Side-chain changes in a minibinder against an invasion associated locus B protein

Target, an invasion associated locus B family protein from Alphaproteobacteria: MNHSLEPNGAFPYLGTMKTRSLFFTALAITLFVSPLAHAKDDFVGTFGKWHVQTYVEGRSKVCLMWSQPEKSKGKYKRRGDIYAYVTQRPAKKRLNEISISIGYKFKKGSALSVSIGKSKHTMFTDGDTAWNRKPLDDAKMVKAMRAGAKMTVRGTSSRGTKTTDEFSLKGFTKAYAAMNQKCGIGKKKKKS

Starting binder, 63 residues: QEIDLSKYSLKEQIEIVKNAIAILSFAKMMYKPNNYEGKKEFMKMYKKKKPELEKLLKELEKQ

Predicted starting complex, target first:
């Protein structure tokens, strides 16, 4: 019987945004020093079009892989950088988080459409970034990316401009394996 | 703490700078839809550092 409902369940850490600010401030300071600093294995390798690196977030190791599109379509005079990321935060049990930075502000309420072979995914958008809603959606998309050759993303900017960007998935599986090795993901617990 | 890029080959220097730009852009995304207090301070640093790294990458790629 699981009714350990703590009715005084105000969310104190939600009400203490300053604590979250201090955490992000510490991360920003670390990142400010870390982007060029050679603290640990920041630079893991490049596998086809996919780059693997690590960084430290607070006191926890984080691993990520990233790529940029090899083709971009859309009439955009000035467009920011376009990235696709997959992130592993094993200390927080947040795995396979996919995000796409599209280089413009998305049209409010629009989605980013993603195609990988016959597989179709819909990512929600906020500002210039797209995310999946649930960890299961991330896992499904990673599985599709490991099996696919190209990932095509289609978005609509706040100005109504439609864009299409194609990412190569060549090297994705090798990058994913290297990233997971660095973060200790997929290791079997020993029996003996 | 600043890395000494002169210890690396040109190809490695380019990779290091590309990765620094990518992780800086990734950190910007960590300030998701919500307006956290630290986002303003991060964006000030981002707006300063990102162009510096982009200029450095351009210079390295010319060599």
């Amino acid at each position: 019987m699981n009714h350990s409902l703590e009715p005084n369940g105000a969310f104190p850490y939600l009400g203490t945004m300053k604590t979250r600010s201090l955490f992000f401030t510490a991360l920003a300071i670390t990142l400010f020093v870390s982007p060029l600093a050679h603290a640990k294995d920041d630079f893991v390798g490049t596998f086809g079009k996919w780059h693997v690196q690590t960084y430290v977030e607070g006191r926890s190791k984080v691993c990520l892989m990233w790529s940029q599109p090899e083709k971009s379509k859309g009439k955009y005079k000035r467009r920011g950088d376009i990235y696709a990321y997959v992130t592993q935060r094993p200390a927080k049990k947040r795995l396979n988080e996919i995000s796409i930075s599209i280089g413009y502000k998305f049209k409010k309420g629009s989605a980013l459409s993603v195609s990988i072979g016959k597989s179709k995914h819909t990512m929600f958008t906020d500002g210039d970034t797209a995310w999946n809603r649930k960890p299961l959606d991330d896992a499904k998309m990673v599985k599709a990316m490991r099996a696919g050759a190209k990932m095509t993303v289609r978005g609509t900017s706040s100005r109504g401009t439609k864009t299409t960007d194609e990412f190569s998935l060549k090297g994705f599986t090798k990058a994913y394996a290297a990233m997971n090795q660095k973060c200790g993901i997929g290791k079997k617990k020993k029996k003996s | 703490q600043e890395i000494d890029l002169s210890k690396y080959s040109l190809k490695e220097q380019i990779e290091i700078v590309k990765n620094a730009i990518a992780i800086l852009s990734f950190a910007k995304m960590m300030y998701k839809p919500n307006n956290y207090e630290g986002k303003k301070e991060f964006m000030k640093m981002y707006k300063k550092k990102k162009p510096e790294l982009e200029k450095l990458l351009k210079e390295l790629e010319k060599q």

The site centered on target strands bearing Y55, W66, Y83, Y85 and W131, flanked by loops carrying D81 and D128. The binder laid its first helix across these strands, while its second helix approached D81. All structures and binding outcomes here were computed, and none was tested by experiment. Each step changed the parent sequence, meaning the best binder so far.

Consider first E37D+E54L. Predicted affinity was neither raised nor lowered. Binder loop residue 37 went from no steady contact to grazing target K18 and S21. In the second helix, leucine removed a negative charge near target D81 but made little contact itself. Any relief of repulsion brought no net gain, and neither change was kept.

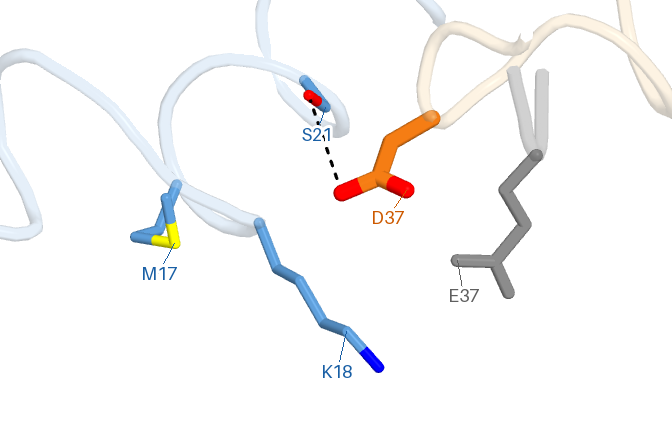
E37D near target M17, K18 and S21, with the old side chain gray, the new one orange and target residues blue. These views use one predicted model apiece and draw its polar contacts as dashes; the text follows the consensus of the predictions, so the two can differ.

With Q1N+A27S, the modeled interaction was essentially unaffected. The binder's terminal residue exchanged glancing contacts with target V33 and A37 for one with S34, and position 27 in the first helix lost its faint touch on target L31. Both residues had apparently contributed little, and the parent sequence stood.

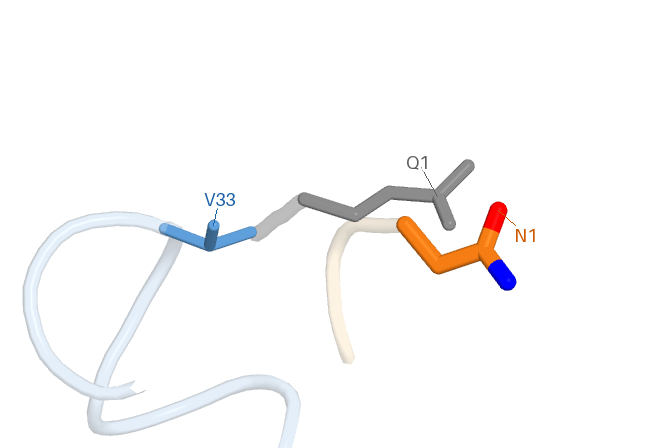
Q1N beside target V33.

Upon S25D, modeling suggested, the binder lost much of its affinity. Serine in the first helix had packed against target Y83, whereas aspartate only brushed Y83 and Q68, and the binder took a different pose. In this sequence, the charged group apparently found no arrangement that replaced the lost packing. The change was dropped.

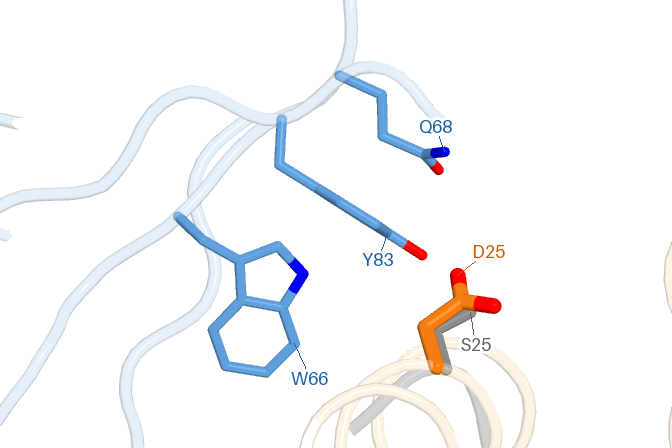
S25D with target W66, Q68 and Y83, the old binder overlaid on the new pose.

The next step was A22L, which sharply lowered predicted affinity. Binder A22 had nestled against target W66 and Y83, its backbone hydrogen-bonded to Y85. The variant could not be placed with confidence, suggesting that a space suited to a methyl group had no room for leucine. Alanine stayed.

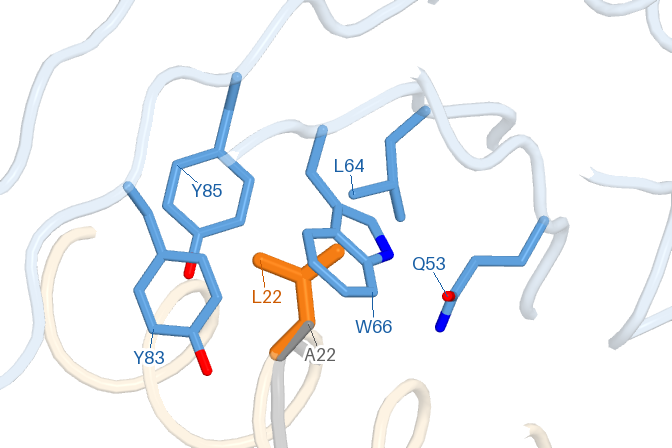
A22L overlaid on the earlier pose, among target Q53, L64, W66, Y83 and Y85.

For the E41P variant, the computed interaction was about the same. Neither residue at this position in the binder's second helix made steady contact with the target. Proline can disrupt a helix, but it appeared to be tolerated here. It was not carried forward.

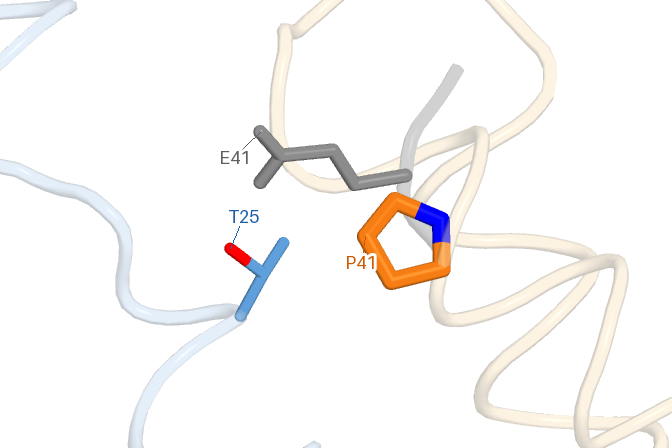
E41P near target T25.

Upon A22F+A27H, the binder lost a great deal of its modeled affinity. No reliable pose emerged to replace the packing of binder A22 on target W66 and Y83, or the light touch of A27 on L31. Crowding at position 22 would agree with the leucine result, although histidine may have contributed. Both changes were discarded.

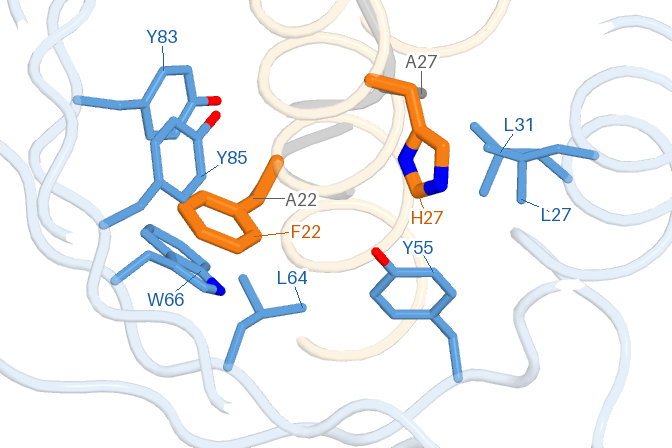
A22F+A27H overlaid on the earlier pose, with target L27, L31, Y55, L64, W66, Y83 and Y85.

Now consider F26Y+M30Q, both in the first helix. Predicted affinity was raised. Binder F26 had packed on target Y55, Y85 and T87. Tyrosine exchanged Y55 for L64, kept the other packing and the backbone hydrogen bond to Y85, and added hydrogen bonds to T87 and R89. Q30, like methionine, only skimmed the target. A hydroxyl reaching polar neighbors offered a plausible explanation, though it was not tested alone. This variant became the parent sequence.

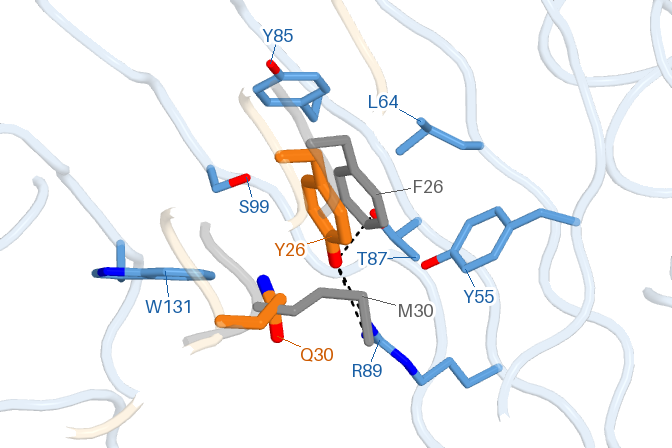
F26Y+M30Q with target Y55, L64, Y85, T87, R89, S99 and W131.

With M29K, the predicted interaction suffered greatly. Methionine in the binder's first helix had lain against target Y85, T129 and W131. Lysine retained T129 and gained a hydrogen bond to S101 and a salt bridge to D128, but left both aromatic rings. Binder E15 also lost its packing on target F43. The new polar contacts apparently could not repay the lost hydrophobic ones, so methionine remained.

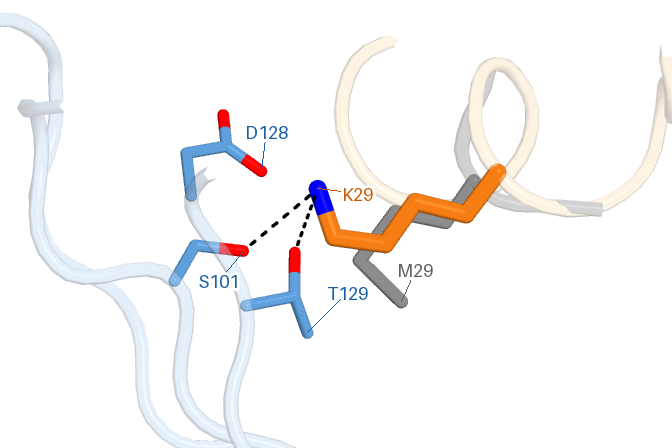
M29K with target S101, D128 and T129, the old binder overlaid on the new pose.

Modeling of E2R+K50A suggested that the binder lost affinity. Position 2, in the opening loop, gave up only a marginal contact with target L36, but alanine in the second helix abolished the salt bridge to target D81. Binder I23 also left target L64, while K49 gained packing on F32. The missing salt bridge was a likely cause, though not an isolated one. The pair was set aside.

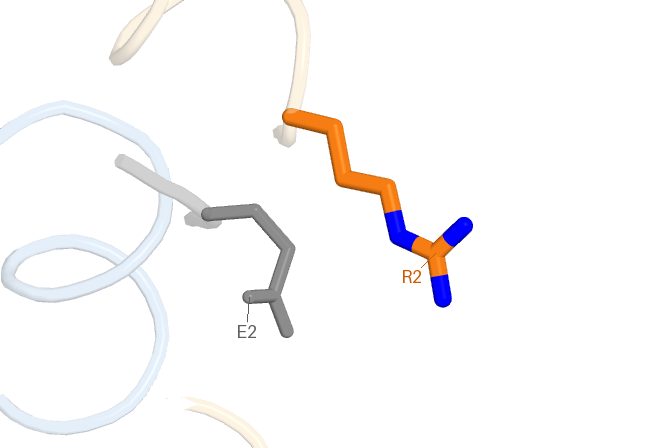
E2R, with the old binder overlaid on the new pose and no target residue near enough to draw.

The following step, Y26V+Y31N, lowered predicted affinity severely and left the pose uncertain. Binder Y31 had made no steady target contact, whereas Y26 had packed on target L64, Y85 and T87 and hydrogen-bonded to T87 and R89. Valine has neither the ring nor the hydroxyl and favors helices less, making it the likelier culprit. Both tyrosines were retained.

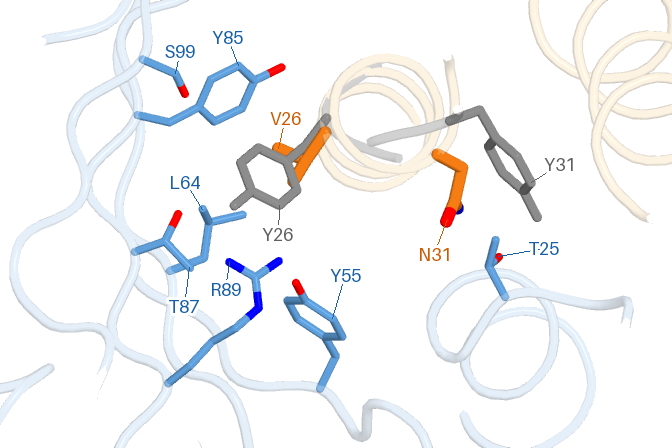
Y26V+Y31N overlaid on the earlier pose, with target T25, Y55, L64, Y85, T87, R89 and S99.

With S25D+A27F, the modeled interaction benefited. Binder position 27, previously without steady contact, now packed a ring against target Y55. D25 kept the packing on target Y83 and added a hydrogen bond to it, despite lying near the like charge of D81. Aspartate had fared badly before, so its effect evidently depended on context. F27, or the inherited Y26 and Q30, may have supported a pose that accommodated it. Both changes entered the parent sequence.

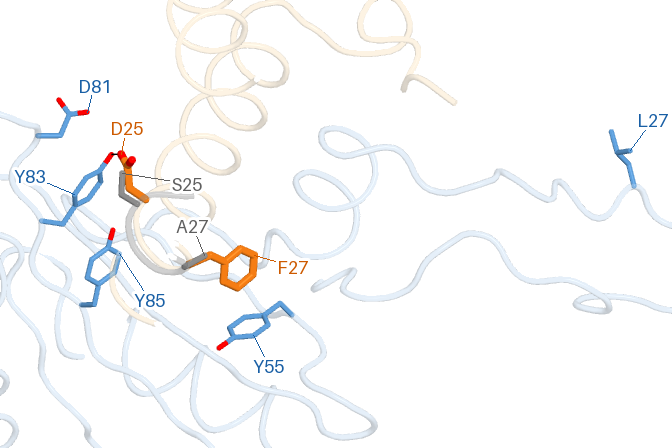
S25D+A27F with target L27, Y55, D81, Y83 and Y85.

Upon Q1R+E15N, the binder lost affinity in the model. Its terminal residue gave up a backbone hydrogen bond to target S34, and the shorter asparagine in the first helix lost the hydrogen bond from E15 to target T46. Either loss could have mattered, and neither change was adopted.

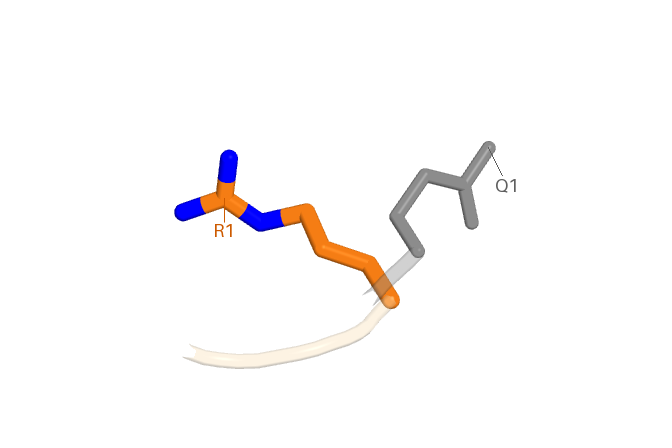
Q1R, with the old binder overlaid on the new pose and no target residue close enough to show.

Consider next E2K+K32E. Predicted affinity hardly moved. Binder position 2 lost a slight contact with target S34, and charge reversal in the first helix broke the salt bridge from K32 to target D128. As the pose shifted, however, binder E12 paired with target K40, and binder I23 and L24 packed on target F32, perhaps in compensation. The parent sequence stood.

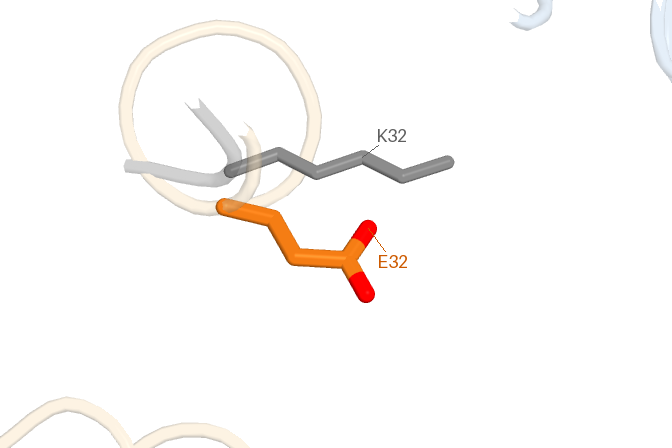
K32E, with the old binder overlaid on the new pose and no target residue within drawing range.

The computed interaction benefited from P33K. Proline, late in the binder's first helix, had made no steady contact, whereas lysine packed on target W131, as its long aliphatic stem allows. Binder Y26 gained a hydrogen bond to target Y55, and binder N19 moved from target F43 and Q53 toward A39. The gain could reflect the new packing, a more regular helix or the adjusted pose. The change joined the parent sequence.

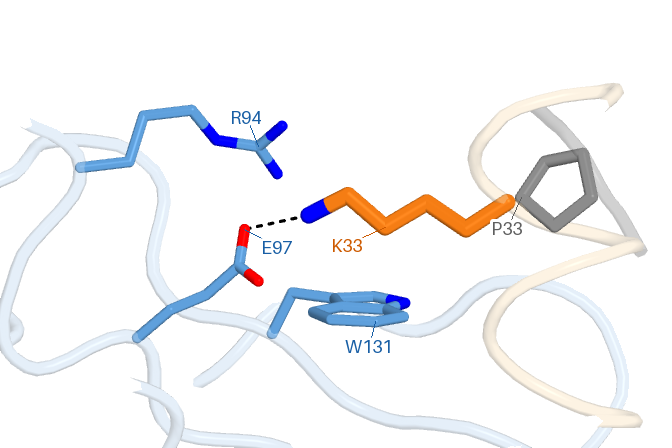
P33K with target R94, E97 and W131, the old binder overlaid on the new pose.

Upon I23H, modeling suggested, the binder lost affinity. Isoleucine in the first helix had packed against target Q53 and L64, but histidine held only Q53. Binder I16 and N19 also lost contacts with target K40 and A39, respectively, though N19 regained F43. A polar ring seemed a poorer partner for L64 than a branched hydrocarbon, and isoleucine stayed.

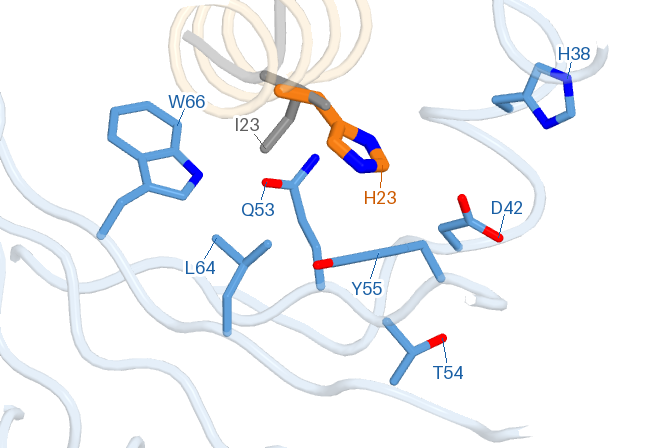
I23H with target H38, D42, Q53, T54, Y55, L64 and W66.

The best design carried S25D+F26Y+A27F+M30Q+P33K, had a confidently modeled interface and was predicted to bind far better than the starting binder. Its sequence was: QEIDLSKYSLKEQIEIVKNAIAILDYFKMQYKKNNYEGKKEFMKMYKKKKPELEKLLKELEKQ

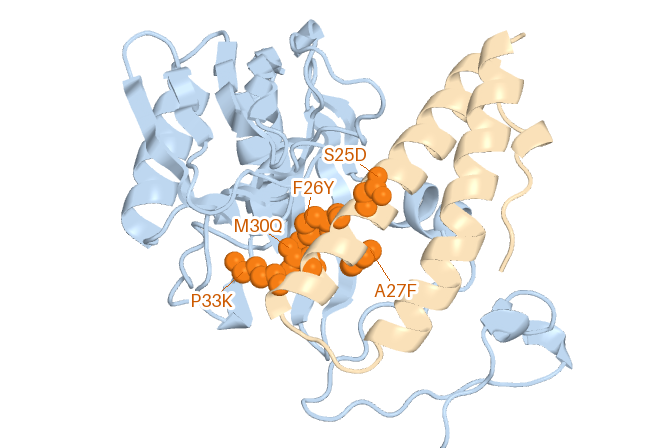
The final complex, with the target pale blue, the binder pale orange and side chains differing from the start as orange spheres.

Overall, the predictions favored a helix fitted closely to the target's aromatic strands. They favored a small residue at binder position 22 against target W66 and Y83, and hydrophobic side chains at 23 against L64 and at 29 against Y85 and W131. Tyrosine suited position 26, combining packing with hydrogen bonds, and lysine suited 33, beside W131. Phenylalanine at 27, against Y55, and aspartate at 25, against Y83, were favored as a pair in a binder already carrying Y26 and Q30. The salt bridge from binder K50 to target D81 and the hydrogen bond from binder E15 to target T46 appeared worth preserving, though neither was tested alone. The predictions argued against bulk at 22, histidine at 23, probably a small residue at 26, aspartate at 25 in the original context, and trading the hydrophobic packing at 29 for a salt bridge.